Q: The target is the putative phosphotransferase IIA component SgcA, from bacteria.

Target sequence: MINDIKWVQAQRKATDWRQAVEIATRPLVAYGAAQPCYVNGIIENTLNWGPYYLIAPGIALPHARPEQGANYNQVSITTLRTPVAFGNEECDPVWLLLCVSATDANAHILTIQRISQFIDSPQRLTAVGNASTDDALFALVSG

Starting antibody Fv, numbered sequentially along each chain: VH: EVQLVESGGGLVQPGGSLRLSCAASEIPVGRYQMRWVRQAPGKGLEWVSDINSVGSTRYADSVKGRFSISRDNSKNTMYLQMSDLRAEDTAVYYCARRLPLFLGVFDVWGQGTTVTVSS VL: DIQMTQSPASLSASVGDRVTISCQASQDIYNEVNWYQHKPGRAPKLLIFDATTLHTGVPSRFSGSGSGTHFTLTISSLQPEDIATYYCLQGDTPHVTFGGGTKVEIK

In silico complex, binder last:
């Protein structure tokens, strides 16, 4: 799922949900998994549809449609030093973002399945939240 | 398994009011965009209203000003308050939940509740 | 608003026949069309989303194709349990628009 530390961002600071999405998307854009416009796609979709990518308390999977700028399949992982609100009572505040670029629905489904298995361990989530550096977080997600 | 169950349908006179309920099991109703869709006798499916995960609401022009969608997360239930009912509101009313992590795709639907507006 | 024009309005076919239903969008919606099966007295059932993706549990005789403005739902070998009305629905914008439906019957 994540095989390079460049996709990993531990304990980043965001002031609101827009900045959290921008931060989480940054590695995908920087290394070409997504076009620069992809982050705008996520934000516009959020404004139009609500935060459709909230899947569990504290956890978001920001993503846009493939035609909004996905170049290849990749996930980035970002944890926030201070959790931020996305406006959903059940899932707020968000502290973990797994930003997804997927080129089609089948790739998206497979990626979601892998993410679901990853987050299905309370012990792993505690360790992920406690990882204070990119290296520490990478060790938890690469294994 | 994920289920949606509508209730509150019945016979009502024109100008009357009715409140429909959509009770959810195995999913938090407040996490997802939810919607009401209806089918009048002999007609196709028609979108009525939806409410998204931040509480924003939208309505079809045919019901705007007369219907109000809401939810109560503590009861895990969505509602449709219908007022000033008319004969053309006679339909089976379905509730539906948006497929997690996809836009514009609704995968779980209830069995429907029937509203009849007749004198 | 995006108009979804569905054809035919009804069709009658024999068990085992290949059935094709068309849906036309009034503007380019990429692959953002979903197909539903609806039987009287039952919940509508999602068959296909994003034009071609088969929903979990749907028989493989159902398939979808198309992009842009023209889309099709195909039943490769019609079965008696496929008697239903089929609807297309655009998912590109938050304003929801259903096609008029296609009633499928066994002759």
């Amino acid at each position: 799922m994540i095989n390079d530390i460049k996709w990993v961002q531990a304990q980043r600071k965001a002031t609101d949900w827009r900045q959290a999405v921008e931060i989480a998307t940054r590695p995908l854009v920087a290394y070409g998994a997504a076009q620069p416009c992809y982050v705008n796609g996520i934000i516009e979709n959020t404004l139009n549809w609500g935060p459709y990518y909230l899947i569990a308390p504290g956890i978001a999977l920001p993503h846009a449609r493939p035609e909004q700028g996905a170049n290849y399949n990749q996930v980035s992982i970002t944890t926030l030093r201070t959790p931020v609100a996305f406006g959903n009572e059940e899932c707020d505040p968000v502290w973990l973002l797994l930003c997804v670029s997927a080129t089609d629905a089948n790739a998206h489904i497979l990626t979601i399945q892998r993410i679901s298995q990853f987050i299905d361990s309370p012990q792993r989530l505690t360790a992920v939240g406690n990882a204070s550096t990119d290296d520490a977080l990478f060790a938890l997600v690469s294994g | 398994e994920v289920q949606l169950v509508e209730s509150g349908g019945g016979l009502v006179q024109p100008g009357g009011s009715l409140r429909l309920s959509c009770a959810a099991s195995e999913i938090p109703v407040g996490r997802y965009q939810m919607r009401w869709v209806r089918q009048a006798p002999g007609k196709g499916l028609e979108w009525v209203s939806d409410i998204n995960s931040v509480g924003s609401t939208r309505y079809a022009d045919s019901v705007k000003g007369r219907f109000s969608i809401s939810r109560d997360n503590s009861k895990n239930t969505m509602y449709l308050q219908m007022s000033d009912l008319r004969a053309e509101d006679t339909a089976v009313y379905y509730c539906a939940r948006r497929l997690p992590l996809f836009l514009g795709v609704f995968d779980v639907w209830g069995q429907g509740t029937t509203v009849t507006v007749s004198s | 608003d995006i108009q979804m024009t569905q054809s035919p309005a009804s069709l009658s076919a024999s068990v085992g026949d290949r059935v094709t239903i068309s849906c036309q969008a009034s503007q380019d919606i990429y692959n953002e069309v979903n197909w539903y099966q609806h039987k009287p007295g039952r919940a509508p059932k999602l068959l296909i989303f994003d034009a071609t993706t088969l929903h979990t549990g749907v028989p493989s005789r159902f398939s979808g194709s198309g992009s842009g403005t023209h889309f099709t739902l195909t039943i490769s070998s019609l079965q008696p349990e496929d008697i239903a009305t089929y609807y297309c629905l655009q998912g590109d914008t938050p304003h929801v628009t259903f096609g008029g439906g296609t009633k499928v019957e066994i002759k």

A: All structures and binding outcomes here are computed predictions, not measurements.

Q: What does L:Asp92Tyr do? This light-chain aspartate in CDR-L3 sits near the target's Glu67.

A: It is predicted to improve binding, and the variant becomes the template. The tyrosine only grazes the target's Trp49 and Arg65, so the gain probably comes from removing repulsion between two negative charges.

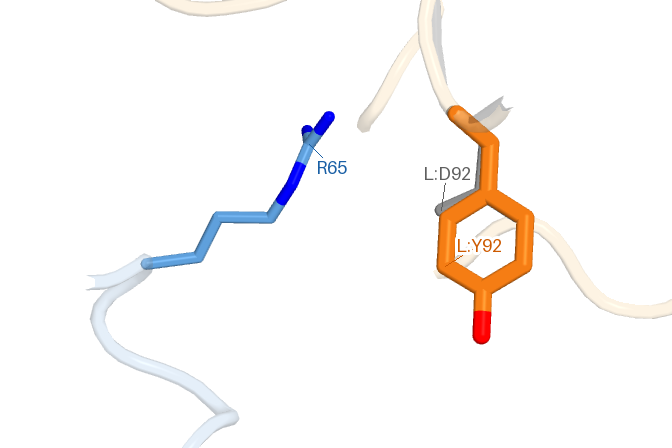
L:Asp92Tyr beside Arg65, with the old side chain gray, the new one orange and the target blue. The close-ups each come from a single predicted structure, whose polar contacts are dashed; only those that persist from model to model count as bonds in the text.

Q: And H:Pro28Ala/H:Arg98Lys/L:Glu32Gln? The heavy-chain proline rests on the target's Glu90, the arginine hydrogen-bonds to its Tyr52 backbone, and the glutamate forms a salt bridge with its Arg65, close to Glu67.

A: Predicted binding is about the same, so the template stays. H:Ala28 and H:Lys98 make only faint contact, while L:Gln32 hydrogen-bonds to Arg65. Relief from repulsion may offset the lost contacts.

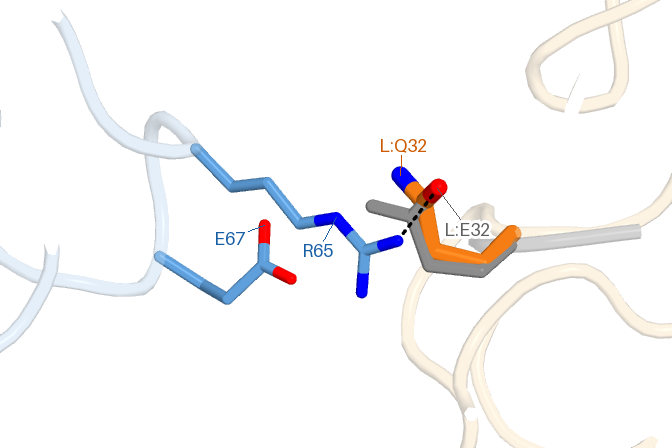
L:Glu32Gln with the target's Arg65 and Glu67.

Q: What about H:Ser53Tyr/H:Leu101Thr/L:Phe49Leu? The serine's backbone bonds to the target's Asn88, and the framework phenylalanine brushes Ala105 and Ile109. The leucine, in CDR-H3, nestles among Tyr53, Ile55, Leu61, His63 and Ile112.

A: This variant is predicted to bind far worse. H:Tyr53 adds contacts with Pro51 and Tyr52, and L:Leu49 still skims Ala105. H:Thr101 hydrogen-bonds to His108 but loses Tyr53, Ile55 and Leu61. Underfilling that hydrophobic pocket is a likely cause, though no substitution is isolated.

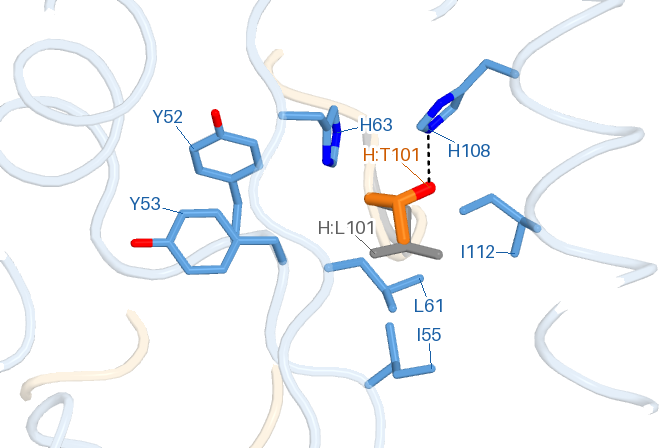
H:Leu101Thr among the target's Tyr53, Ile55, Leu61, His63 and Ile112.

Q: What happens with H:Pro28Arg alone, where the CDR-H1 proline lies against the target's Glu90?

A: Predicted binding hardly changes, and it is not kept. The arginine forms a salt bridge with Glu90, but H:Arg31 loses Ile55 and H:Arg98 loses its bond to Tyr52, perhaps cancelling the benefit.

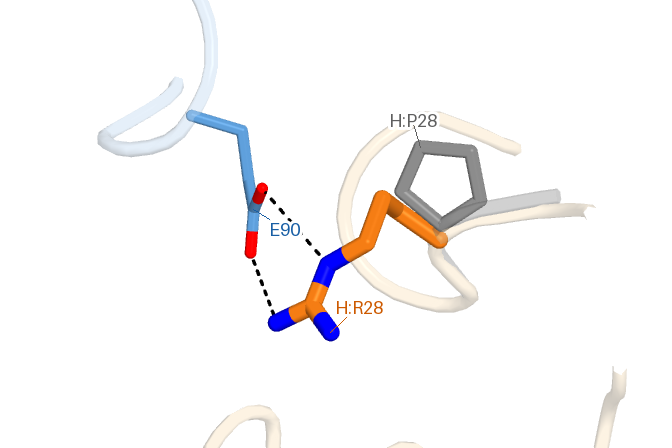
H:Pro28Arg beside the target's Glu90.

Q: And H:Val54Asp? This CDR-H2 valine touches the target's Pro51 and Gly87.

A: It is predicted to leave binding much as it was, so the template stands. Aspartate keeps both contacts, suggesting that the site does not need a hydrophobic side chain. Backbone bonding to Asn88 shifts from H:Gly30 and H:Ser53 to H:Arg31.

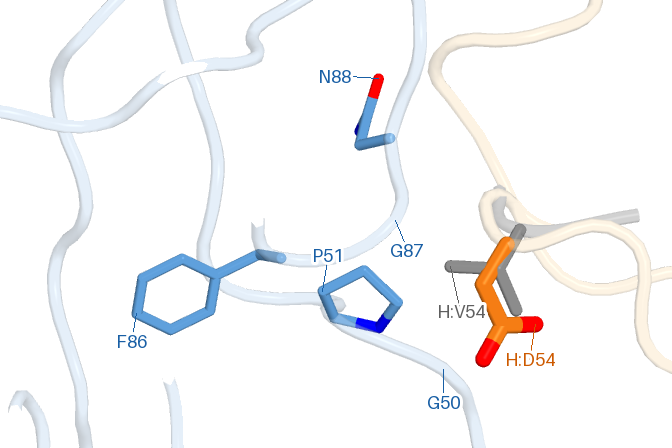
H:Val54Asp near the target's Pro51, Gly87 and Asn88.

Q: How does H:Arg58Lys/L:Tyr92Met/L:Pro94Lys fare? The arginine bonds to the target's Asn48 backbone, the tyrosine grazes Trp49 and Arg65, and the proline sits against Asn48 and Trp49.

A: Together they are predicted to impair binding severely. H:Lys58 and L:Met92 make only light contact, L:Lys94 finds no stable partner, and L:Gly91 loses its backbone bond to Arg65. The proline may both cover Trp49 and hold CDR-L3 in shape.

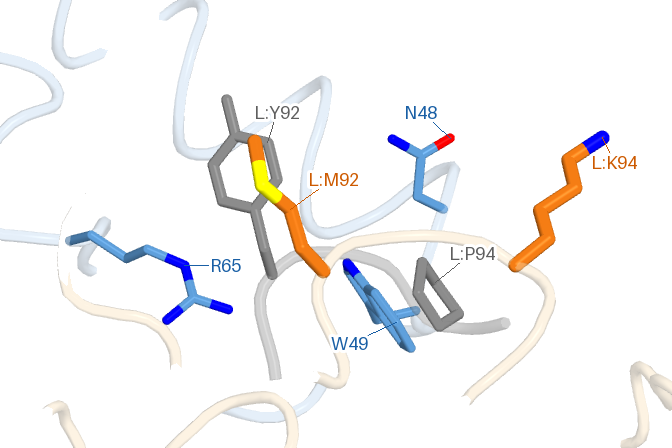
L:Pro94Lys and L:Tyr92Met with the target's Asn48, Trp49 and Arg65.

Q: What of H:Pro28Arg/H:Arg58Lys/H:Arg98Gln? These residues meet the target's Glu90, Asn48 and Tyr52, respectively.

A: The variant is predicted to bind better and becomes the template. H:Arg28 pairs with Glu90, H:Lys58 keeps the bond to Asn48, and H:Gln98 only brushes Trp49 and Tyr52. H:Pro28Arg alone was neutral, so the other substitutions probably contribute, but the contacts do not show how.

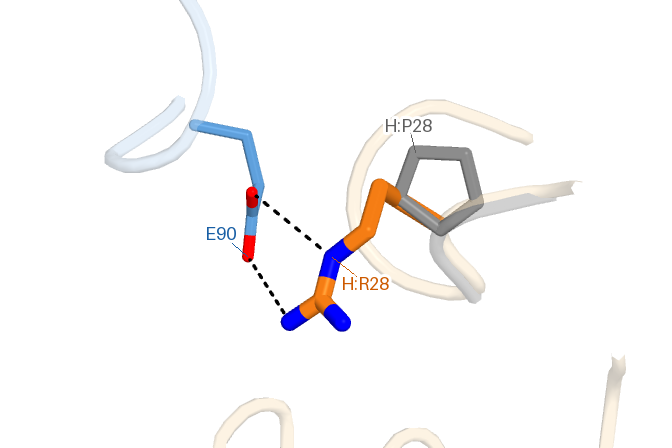
H:Pro28Arg with the target's Glu90.

Q: And H:Leu101Arg/H:Leu103Val/L:Phe49Tyr? H:Leu101 fills its pocket, H:Leu103 lies against the target's Asn45, Trp49, Tyr52 and Arg65, and L:Phe49 touches Ile109.

A: Predicted binding is far worse, and the antibody cannot be placed reliably, so the new contacts are unknown. A long, charged arginine plausibly suits the hydrophobic pocket poorly, and the shorter valine may leave a gap.

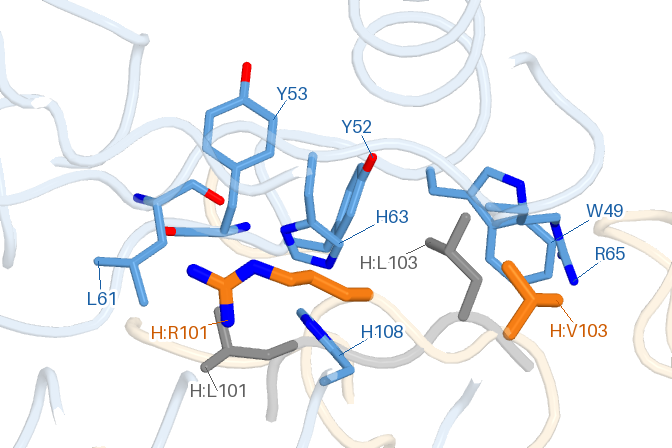
H:Leu101Arg and H:Leu103Val, overlaid on the template's pose, near the target's Trp49, Tyr52, Tyr53 and Leu61.

Q: What does H:Arg28Lys/H:Val54Asp/L:Glu32Tyr do? The arginine pairs with the target's Glu90, the valine touches Pro51 and Gly87, and the glutamate pairs with Arg65 beside Glu67.

A: It is predicted to improve binding, and all three carry into the new template. H:Lys28 touches Glu90 without a salt bridge, and H:Asp54 keeps the valine's contacts. L:Tyr32 lies against Arg65 and hydrogen-bonds to Glu67, while H:Leu103 gains a backbone bond to Arg65. Turning repulsion into a hydrogen bond is a plausible reason, although the tyrosine is never tried alone.

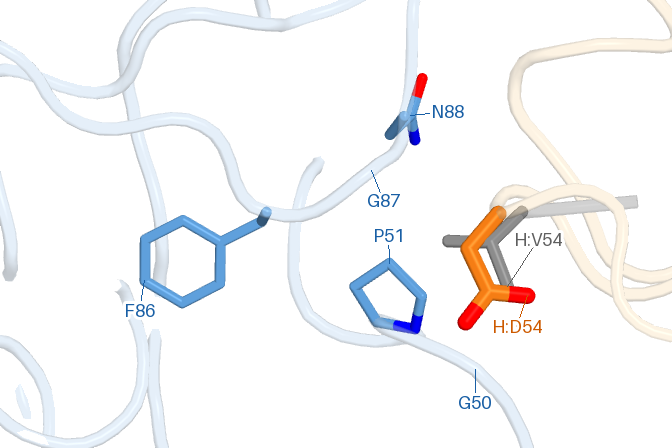
H:Val54Asp with the target's Pro51, Phe86 and Gly87.

Q: How about H:Gly30Tyr/H:Arg35Phe/L:Tyr32Arg? The glycine skims the target's Asn88 and Glu90, the arginine skims Trp49, and the tyrosine engages Arg65 and Glu67.

A: These are predicted to impair binding greatly, leaving no trustworthy arrangement of the complex. L:Arg32 might repel Arg65, or the new aromatic rings might not fit; the causes cannot be separated.

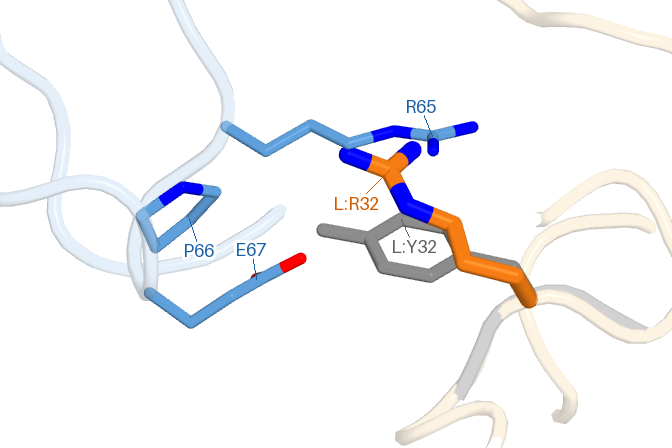
L:Tyr32Arg, overlaid on the template's pose, beside the target's Arg65, Pro66 and Glu67.

Q: And H:Gln33Lys/H:Asn52Phe/H:Gln98Ile? Both glutamines lightly touch the target's Trp49, H:Gln98 also reaches Tyr52, and the asparagine rests against Trp49 and Gly50.

A: The variant is predicted to bind worse. H:Lys33 still grazes Trp49, H:Phe52 keeps Trp49 but loses Gly50, and H:Ile98 makes no lasting contact. Contacts with Gly87 and Glu90 also disappear, so the bulky ring may displace neighboring loops.

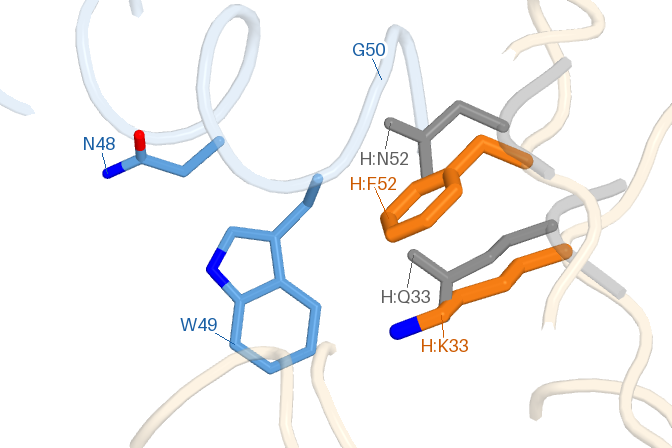
H:Asn52Phe and H:Gln33Lys near the target's Asn48, Trp49 and Gly50.

Q: What about H:Arg31Gly/H:Leu101Asp/L:Thr53Arg? The arginine contacts the target's Asn88, Glu90 and Cys91, the leucine occupies its pocket, and the threonine brushes Ala105 and Ile109.

A: They are predicted to impair binding. L:Arg53 gains a hydrogen bond to Asn106, but H:Gly31 and H:Asp101 keep only faint contacts, and H:Phe102 loses Ile112. A short, charged side chain again seems a poor match for the pocket.

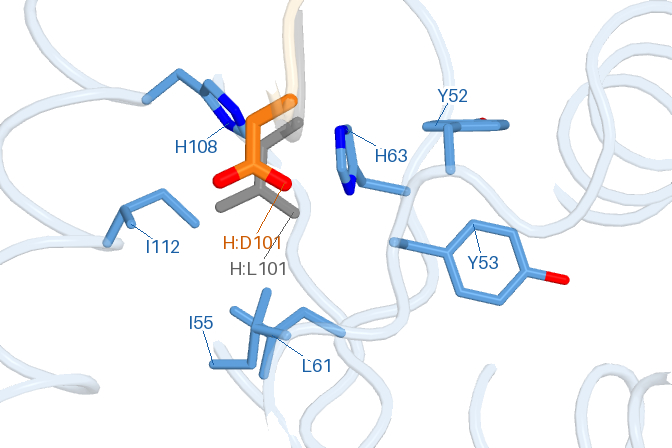
H:Leu101Asp among the target's Tyr53, Ile55, Leu61, His63 and Ile112.

Q: What happens with H:Asp54Val/H:Gln98Arg/L:Tyr92Asp, which restores three starting residues? At present these positions touch the target's Pro51 and Gly87, graze Trp49 and Tyr52, and bond through the backbone to Arg65, respectively.

A: It is predicted to bind worse. H:Val54 keeps the same contacts, H:Arg98 leans on Tyr52, and L:Asp92 even forms a salt bridge with Arg65. However, H:Asn52 loses Gly50 and H:Lys58 loses its bond to Asn48. The result fits the earlier preference for L:Tyr92 without isolating it.

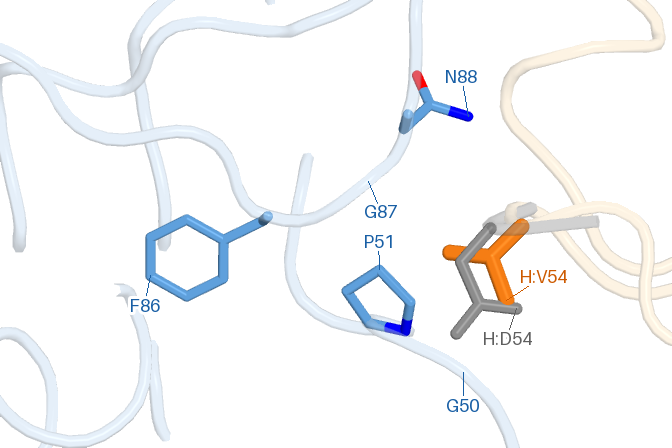
H:Asp54Val near the target's Pro51 and Gly87.

Q: And H:Arg31Phe/H:Phe102Arg/H:Leu103Gly? The arginine meets the target's Asn88, Glu90 and Cys91. The phenylalanine covers His108, Ile109 and Ile112, and the leucine spans Asn45, Trp49, Tyr52 and Arg65.

A: Predicted binding becomes much worse. H:Phe31 contacts Ile55 and Cys91, but H:Arg102 and H:Gly103 scarcely reach the target, and H:Leu101 loses its backbone bond to His108. Stripping two hydrophobic anchors from CDR-H3 probably explains much of the loss.

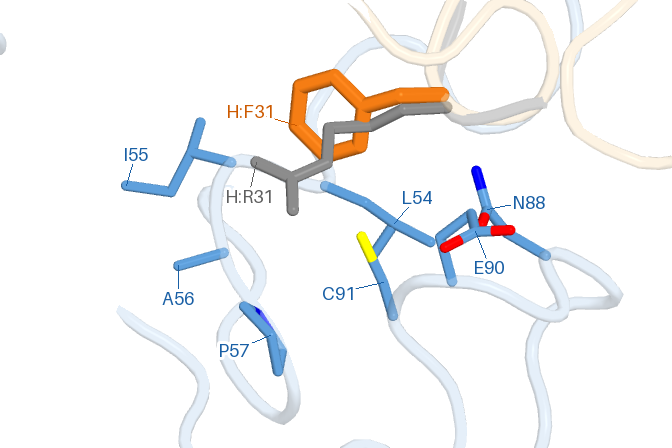
H:Arg31Phe near the target's Ile55, Asn88, Glu90 and Cys91.

Q: Which design is best overall?

A: The template carrying H:Pro28Lys/H:Val54Asp/H:Arg58Lys/H:Arg98Gln/L:Glu32Tyr/L:Asp92Tyr. It is predicted to bind far better than the start, with a confidently modelled interface.

Its sequence: VH: EVQLVESGGGLVQPGGSLRLSCAASEIKVGRYQMRWVRQAPGKGLEWVSDINSDGSTKYADSVKGRFSISRDNSKNTMYLQMSDLRAEDTAVYYCARQLPLFLGVFDVWGQGTTVTVSS VL: DIQMTQSPASLSASVGDRVTISCQASQDIYNYVNWYQHKPGRAPKLLIFDATTLHTGVPSRFSGSGSGTHFTLTISSLQPEDIATYYCLQGYTPHVTFGGGTKVEIK

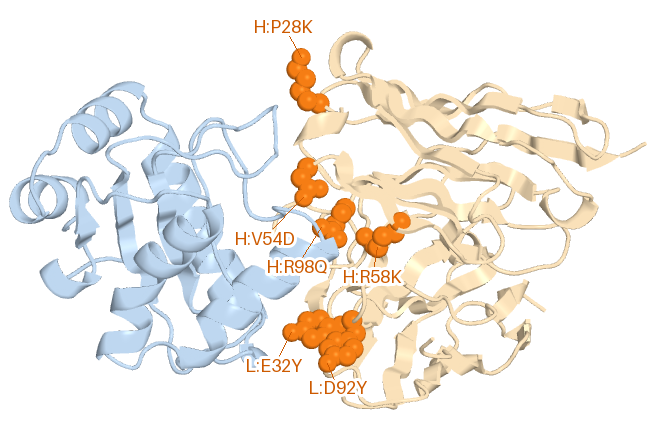
The final complex, with the target pale blue, the binder pale orange and side chains that differ from the start as orange spheres.

Q: What does this target want from a binder?

A: The predictions favor a hydrophobic CDR-H3 tip: H:Leu101 in the pocket around the target's Ile55 and Leu61, H:Phe102 against the helix bearing Ile109, and H:Leu103 by Trp49 and Tyr52. Every variant altering this tip is predicted to bind worse, though each carries other substitutions too.

Beside the target's Arg65 and Glu67, they favor neutral tyrosines at L:32 and L:92 over acidic residues. Around Asn48 and Trp49, they support keeping L:Pro94 and the small, polar H:Asn52, with glutamine at H:98. H:Arg31 contacts the loop around Glu90, while H:28 and H:54 tolerate different side chains.

They argue against shrinking or charging the hydrophobic anchors, and against assuming that an extra salt bridge or hydrogen bond will improve binding.